# Reshaping a minibinder against SirA

The starting design is a 64-residue minibinder with three helices. It rests mainly through its first and third helices on a largely helical surface of its target, SirA, the sporulation inhibitor of replication protein from Bacillaceae.

Target sequence: MYEYSIYRIREEIANHYYHKSDILYRFLKEYESNKELLYLHGQFLYITNKFTQKIIELYLNKFLSKKISYKIEQSKIKIFNEKKSITLHINKNCINFRCESLHDAEELLFPVLRKFDPLLFVIGKKHINYGWISPITRLSNEQGNLVLYSSR

Starting binder: MTPEQRAAKIIIGYKQEKGSPGRLSKEELEKGIKELEEILKEDGYKSERIKDLLESFKEELKRV

Predicted structure:
């Protein structure tokens, strides 16, 4: 099981840092490790938009494939089919999820999230794996994580 | 560039300039405060996000 965090990045920030995802990654990891630092929290709030769980639920209801089911328990959402499952935890600042591989996330979750917001940035919690959920038109990620864009 | 884009470049620019994680020094916090105040003045003190960011730096500076 691998754990990931999803952050919603403001358009002005994403436009500047799309091709500099390593810099954005280093900032978010530093923020995650040093939440007591007031300027890092200020910087985090400056570069991000919040999640609203009811909106995410609306997108799951409207756009999730008919072959995929989900169950909601407060802030926790299980998304699954006959073979695979993902557990999602939503708060205002991030979405956390657990999966066996990002290929499962690509099958079960990411298409719906792209419809919600293409400027989502995904970070591995205990391993170096990060990138954007959506491509830009002329780029492909050939080097590592086949699921995430401008990634490592 | 908008005031918000300039402020974003100041904050993330510090990390890019350092090339590594680490706490900002007193001097770096003071420099950031000065730059943010300049941007906010040019903005006409309209941006709540830049005001909140500036306050975060000032509060951290008190703790250094």
């Amino acid at each position: 099981m691998y754990e990931y965090s999803i952050y919603r990045i403001r358009e002005e920030i994403a436009n500047h840092y799309y091709h500099k995802s390593d810099i954005l990654y280093r900032f978010l990891k530093e923020y995650e490790s040093n939440k007591e630092l007031l300027y890092l929290h200020g910087q985090f709030l400056y570069i991000t938009n919040k999640f609203t769980q009811k909106i995410i639920e609306l997108y799951l209801n409207k756009f999730l494939s008919k072959k995929i089911s989900y169950k909601i328990e407060q802030s926790k959402i299980k998304i699954f089919n006959e073979k695979k499952s993902i557990t999602l935890h939503i708060n205002k600042n991030c979405i956390n999820f657990r999966c066996e591989s990002l290929h499962d996330a690509e099958e079960l979750l990411f298409p719906v999230l792209r419809k919600f917001d293409p400027l989502l940035f995904v970070i591995g919690k205990k391993h170096i794996n990060y990138g954007w959920i959506s491509p830009i038109t002329r780029l492909s990620n050939e080097q590592g994580n086949l699921v995430l864009y401008s990634s490592r | 560039m908008t005031p918000e884009q300039r402020a974003a470049k100041i904050i993330i620019g510090y990390k890019q300039e350092k090339g590594s994680p680490g706490r900002l020094s007193k001097e770096e916090l003071e420099k950031g405060i000065k730059e943010l105040e300049e941007i906010l003045k040019e903005d006409g003190y309209k941006s709540e996000r830049i005001k909140d960011l500036l306050e975060s730096f000032k509060e951290e500076l008190k703790r250094v």

The binder's Ala7, Ile11, Ile50 and Leu53 gather around target Tyr46, while its Leu24, Leu29 and Phe57 meet target Tyr39. Charged binder side chains reach the target's loops on either side. All structures and binding effects here come from computation, not from experiment.

## Trial 1: R63Q

Does R63Q disrupt the binder's association with the target? Yes, predicted association weakens. Binder Arg63, in helix 3, hydrogen-bonds to the backbone of target Glu36 and lies against target Leu38. Glutamine is shorter and uncharged, so it may miss that backbone, though the variant cannot be placed reliably.

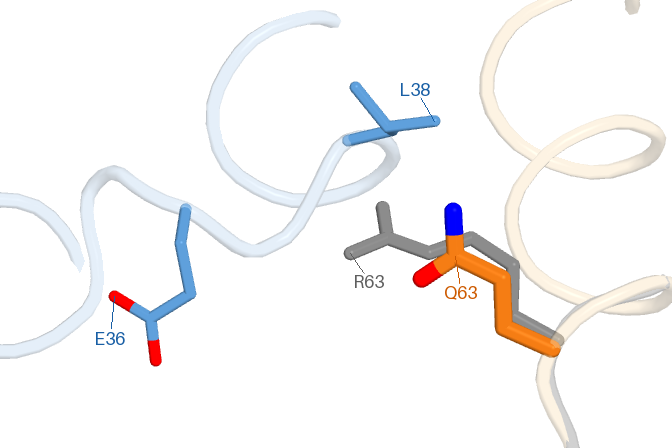
R63Q beside target Glu36 and Leu38, with the old side chain gray, the new one orange and target residues blue. Only one of the repeated predictions is pictured each time, with dashes for its possible hydrogen bonds; the discussion ignores those that don't recur across predictions.

## Trial 2: E4D

Does E4D hurt binding? Yes, it is predicted to. Binder Glu4, in helix 1, forms a salt bridge with target Arg10, despite the like charge of target Glu12 nearby. Aspartate keeps the charge but is one carbon shorter. Lost reach is a plausible cause, although the new pose is uncertain.

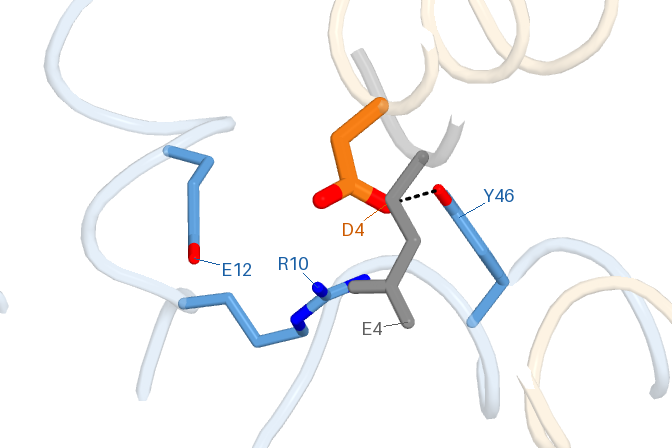
E4D with target Arg10, Glu12 and Tyr46.

## Trial 3: E60D

Up, down, or flat: binding after E60D? Down, by prediction. In helix 3, binder Glu60 touches target Leu37 and Tyr39 and hydrogen-bonds to the backbone of target Leu38. A shorter acid may fit this spot less comfortably, but there is no dependable pose to confirm it.

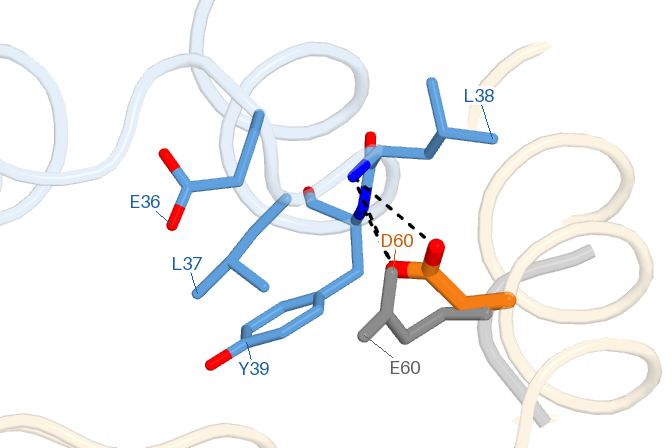
E60D with target Glu36, Leu37, Leu38 and Tyr39.

## Trial 4: I50L

Does the binder bind the target better with I50L? Yes, modelled binding is better. Both side chains press on target Tyr46 from helix 3, and neighbouring binder Arg49 gains a hydrogen bond to that tyrosine's backbone. Leucine generally suits helices better than isoleucine and may help this segment settle. I50L is carried forward.

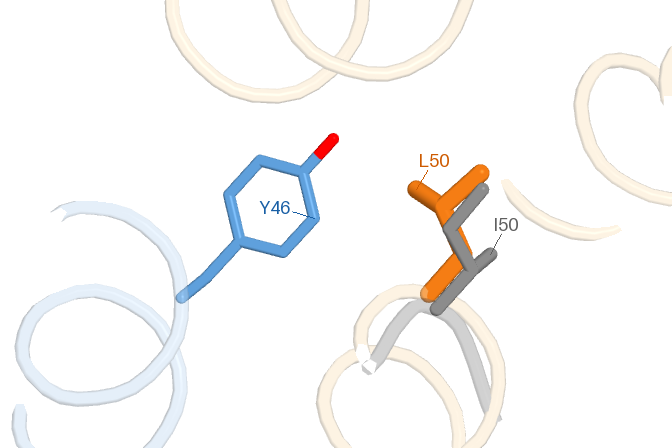
I50L beside target Tyr46.

## Trial 5: A8M/K15L

Does the A8M/K15L variant retain less affinity than the running best? No, predicted affinity is about the same. In helix 1, binder Ala8 only grazes the target, whereas Met8 reaches target Ile13, Tyr17 and Ile47. Binder Leu15 meets target Phe27, where lysine had no lasting partner. Binder Gln16, however, loses target Arg26. The added hydrophobic contact brings no net benefit, and neither substitution is kept.

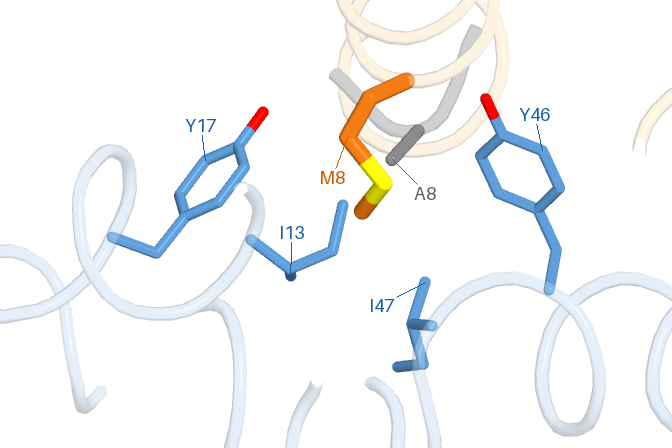
A8M with target Ile13, Tyr17, Tyr46 and Ile47.

## Trial 6: R49I

R49I: keep or toss, binding-wise? Toss; predicted binding worsens sharply. From helix 3, binder Arg49 hydrogen-bonds to target Asn49 and to the target backbone at Leu45, Tyr46 and Thr48. Isoleucine's side chain can make none of these bonds, and the variant finds no convincing pose. The network apparently outweighs any repulsion from nearby target Arg10.

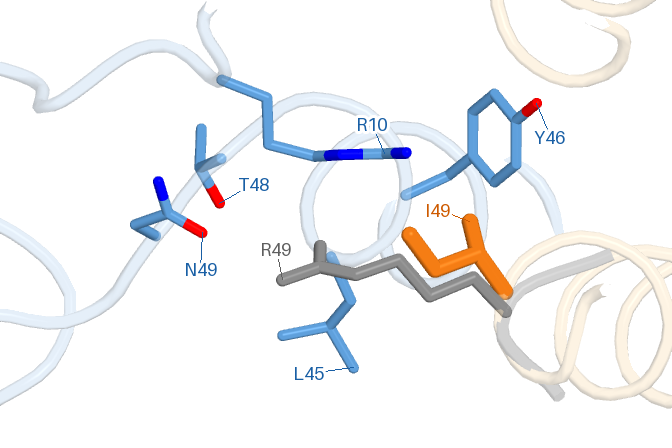
R49I laid onto the earlier design's pose, with target Arg10, Leu45, Tyr46, Thr48 and Asn49.

## Trial 7: E59D

Does E59D disrupt association with the target? Yes, computed association is weaker. Binder Glu59, in helix 3, only brushes target Leu38, and aspartate makes no consistent contact. Binder Gln16 also loses target Arg26. These small changes hardly explain the result; aspartate's poorer fit in helices may contribute.

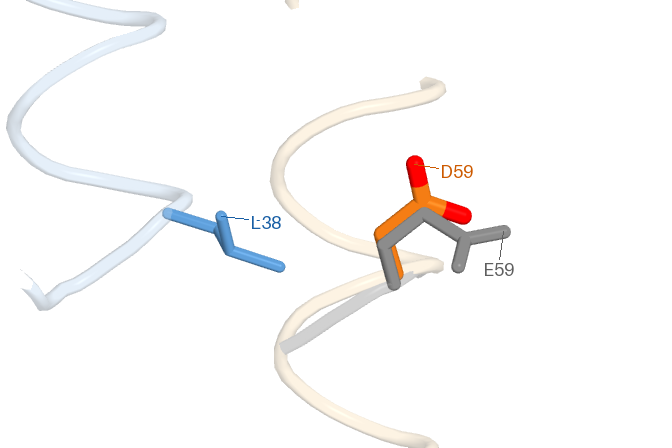
E59D near target Leu38.

## Trial 8: F57Y

Does F57Y hurt binding? No, it is predicted to help greatly. Binder Phe57, in helix 3, lies against target Tyr39 and Gln43. Tyrosine preserves the aromatic contact and adds a hydrogen bond to that glutamine, probably the source of the gain. Binder Glu60 also picks up packing against target Leu38. F57Y joins I50L in the running best.

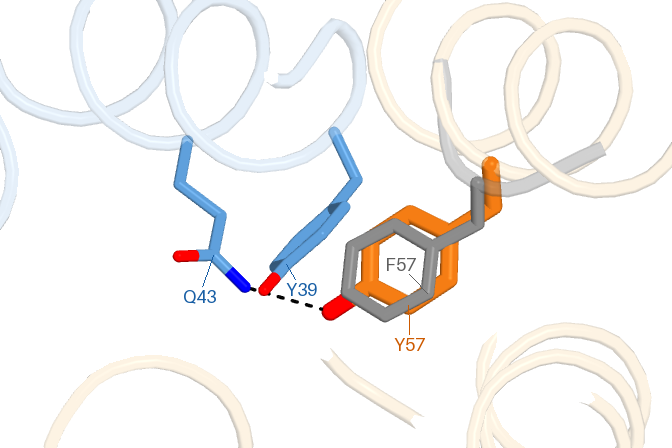
F57Y with target Tyr39 and Gln43.

## Trial 9: L53M

Up, down, or flat: binding after L53M? Flat, as modelled. At this helix 3 position, leucine and methionine both cover target Gly42, Gln43 and Tyr46. The patch seems content with either similarly sized hydrophobic side chain, and the binder keeps Leu53.

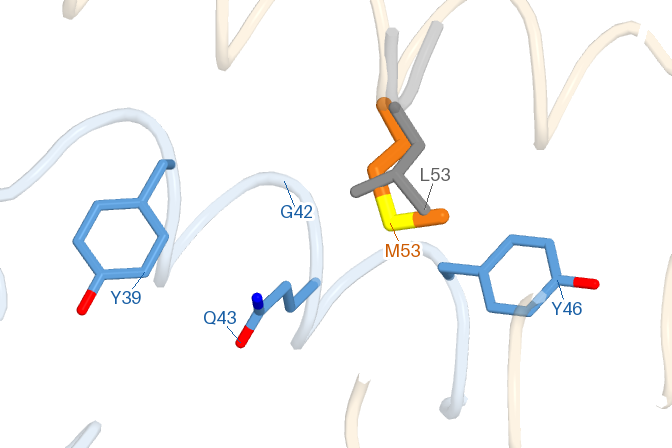
L53M with target Tyr39, Gly42, Gln43 and Tyr46.

## Trial 10: L50G/R63E

Does the binder bind better with L50G/R63E? No, predicted binding is far worse. Binder Gly50 gives up most of leucine's contact with target Tyr46 and may loosen helix 3. Binder Glu63 loses arginine's hold on target Glu36 and Leu38, and binder Leu29 parts from target Tyr39. Either substitution could do harm, and their shares cannot be separated.

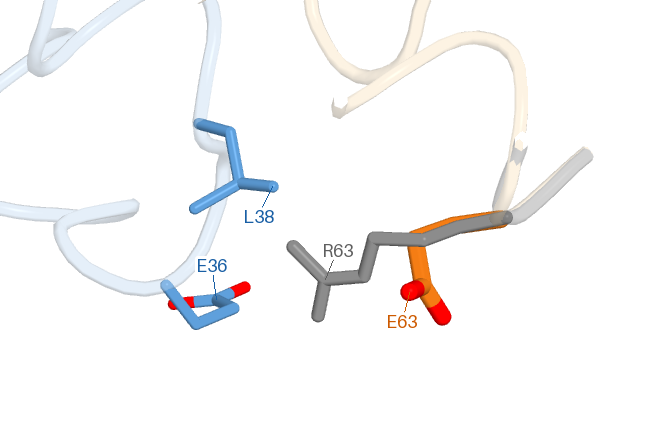
R63E with target Glu36 and Leu38.

## Trial 11: E60D

Does E60D, now alongside I50L/F57Y, retain less affinity than the running best? Yes, far less is predicted. Yet binder Asp60 touches target Leu37, Leu38 and Tyr39 and hydrogen-bonds to the backbones of the last two, while binder Arg23 gains a salt bridge with target Glu36. The contacts do not explain the loss, but its direction agrees with trial 3.

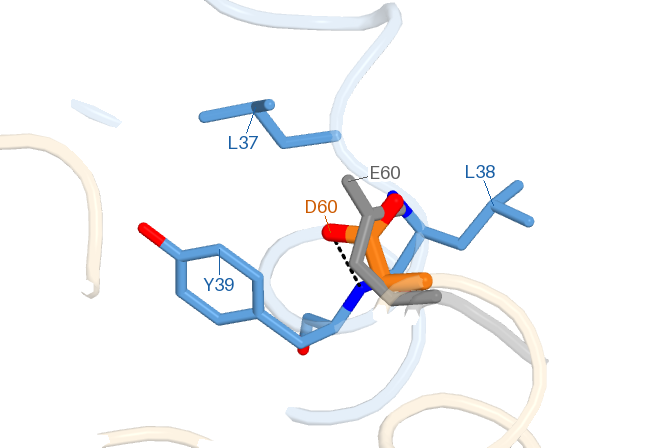
E60D with target Leu37, Leu38 and Tyr39.

## Trial 12: E60L

E60L: keep or toss? Toss; computed binding falls steeply. Leucine offers hydrophobic surface but cannot reproduce binder Glu60's side-chain hydrogen bond to the backbone of target Leu38, and no trustworthy pose emerges. Together with the aspartate results, this suggests that both glutamate's length and its polar tip matter.

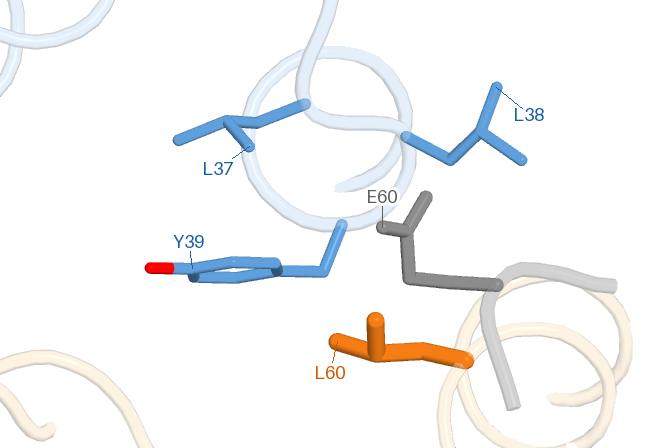
E60L with target Leu37, Leu38 and Tyr39.

## Trial 13: A8L

Does A8L disrupt association? No, predicted association is essentially unaffected. In the running best, binder Ala8 hydrogen-bonds through its backbone to target Tyr17. Leucine instead nestles against target Ile13, His16 and Tyr17. As in trial 5, extra bulk here seems tolerated but unrewarded, so alanine stays.

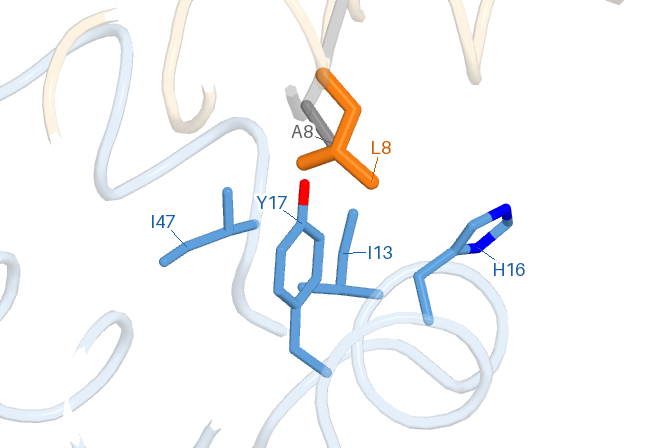
A8L with target Ile13, His16, Tyr17 and Ile47.

## Trial 14: G13M/Q16F

Does G13M/Q16F hurt binding? No, it helps predicted binding. In helix 1, binder Gly13 scarcely reaches target Tyr17, whereas Met13 spreads across target Tyr17, Ile23, Phe27 and Ile47. Binder Gln16 touches target Ile23 and Arg26; its replacement lies along target Arg26, Phe27 and Glu30, with its own backbone hydrogen-bonded to the arginine.

Neighbouring contacts shift too: binder Ile12 leaves target Tyr17 and takes over target Gln43 and Tyr46 from binder Ile11. Better burial of hydrophobic surface probably helps, though neither substitution can be credited from this trial alone. Both are carried forward.

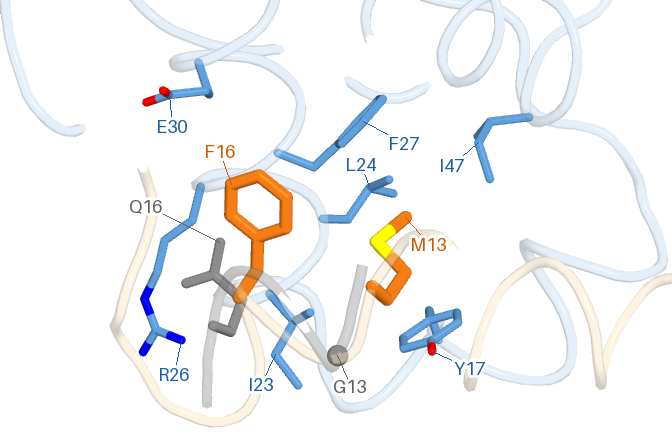
G13M/Q16F with target Tyr17, Ile23, Leu24, Arg26, Phe27, Glu30 and Ile47.

## Trial 15: Y57D

Up, down, or flat: binding after Y57D? Far down, by prediction. Binder Asp57 hardly meets target Tyr39 and lacks tyrosine's hydrogen bond to target Gln43. A short acid seems a poor stand-in for the ring, and new contacts from binder Met1 and Gln5 to target His16 do not compensate.

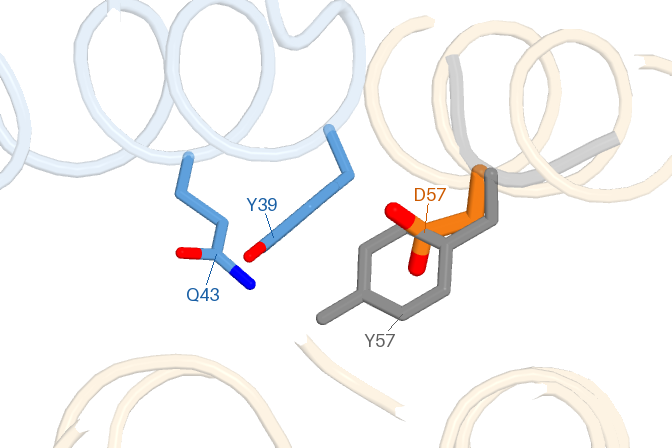
Y57D with target Tyr39 and Gln43.

## Trial 16: I12N

Does the binder bind better with I12N? No, modelled binding is much worse. Binder Ile12, in helix 1, sits against target Phe27, Gln43, Tyr46 and Ile47, while asparagine merely skims target Tyr17. Binder Glu4 also loses its salt bridge to target Arg10, and binder Met13 loses target Tyr17. A polar amide probably suits this mostly hydrophobic patch badly.

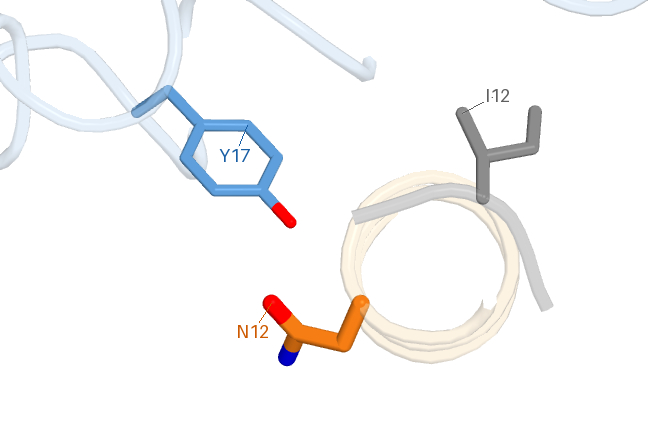
I12N near target Tyr17, with the old binder laid onto the new pose.

## Trial 17: A7F

Does the A7F variant retain less affinity than the running best? Yes, it is expected to retain much less. Binder Ala7 tucks against target Tyr46 from helix 1. Phenylalanine finds no stable contact, and binder Gln5 loses its hydrogen bond to the backbone of target Glu12. The space may fit a methyl group but not a ring.

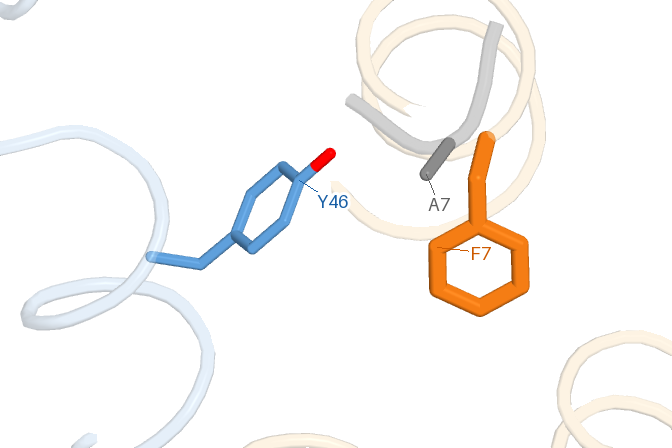
A7F near target Tyr46.

## Trial 18: M13Q

M13Q: keep or toss, binding-wise? Toss; predicted binding worsens greatly. Binder Gln13 hydrogen-bonds through its backbone to target Tyr17 but loses methionine's packing against target Tyr17, Ile23, Phe27 and Ile47. Binder Ile11 regains target Gln43 and Tyr46, among other shifts, without rescuing the design. Since glutamine and methionine are similar in length, hydrophobic character is likely what counts.

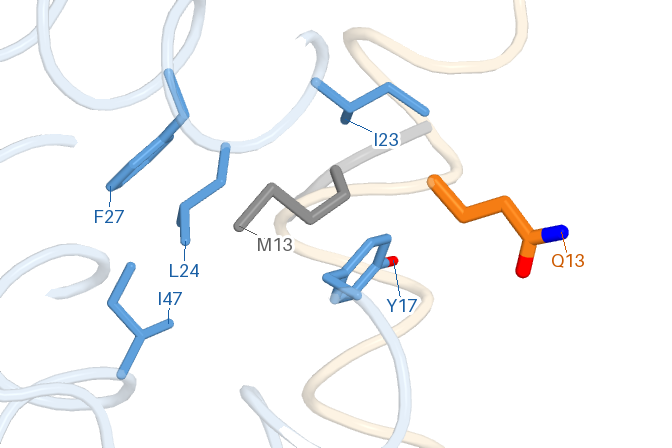
M13Q with target Tyr17, Ile23, Leu24, Phe27 and Ile47.

## What SirA wants from a binder

The best design overall carries G13M/Q16F/I50L/F57Y. It is predicted to bind far better than the start, with a confidently modelled interface.

Final binder: MTPEQRAAKIIIMYKFEKGSPGRLSKEELEKGIKELEEILKEDGYKSERLKDLLESYKEELKRV

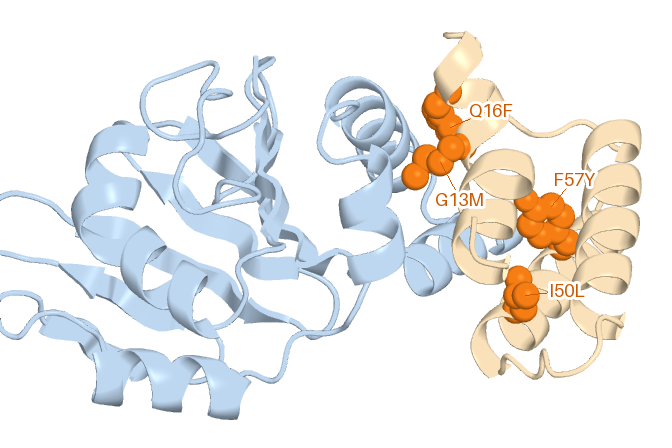
The final complex, with the target pale blue, the binder pale orange and side chains that differ from the start as orange spheres.

In binder helix 1, the predictions favour hydrophobic side chains at positions 12 and 13, facing target Phe27 and Ile47. Binder Phe16 extends that surface, though it is never tested alone. Around target Tyr46, they favour a small alanine at binder position 7, leucine at 50, and leucine or methionine at 53. Binder position 57 does best with tyrosine, which both covers target Tyr39 and hydrogen-bonds to target Gln43.

At the edges, the predictions favour long, charged side chains: binder Glu4 for target Arg10, and binder Arg49, Glu60 and Arg63 for the target's backbone. They argue against shortening glutamate to aspartate at binder positions 4, 59 or 60, making 49 or 60 hydrophobic, making 12 or 13 polar, removing the ring at 57, or adding one at 7. Extra bulk at position 8 adds contacts without predicted benefit.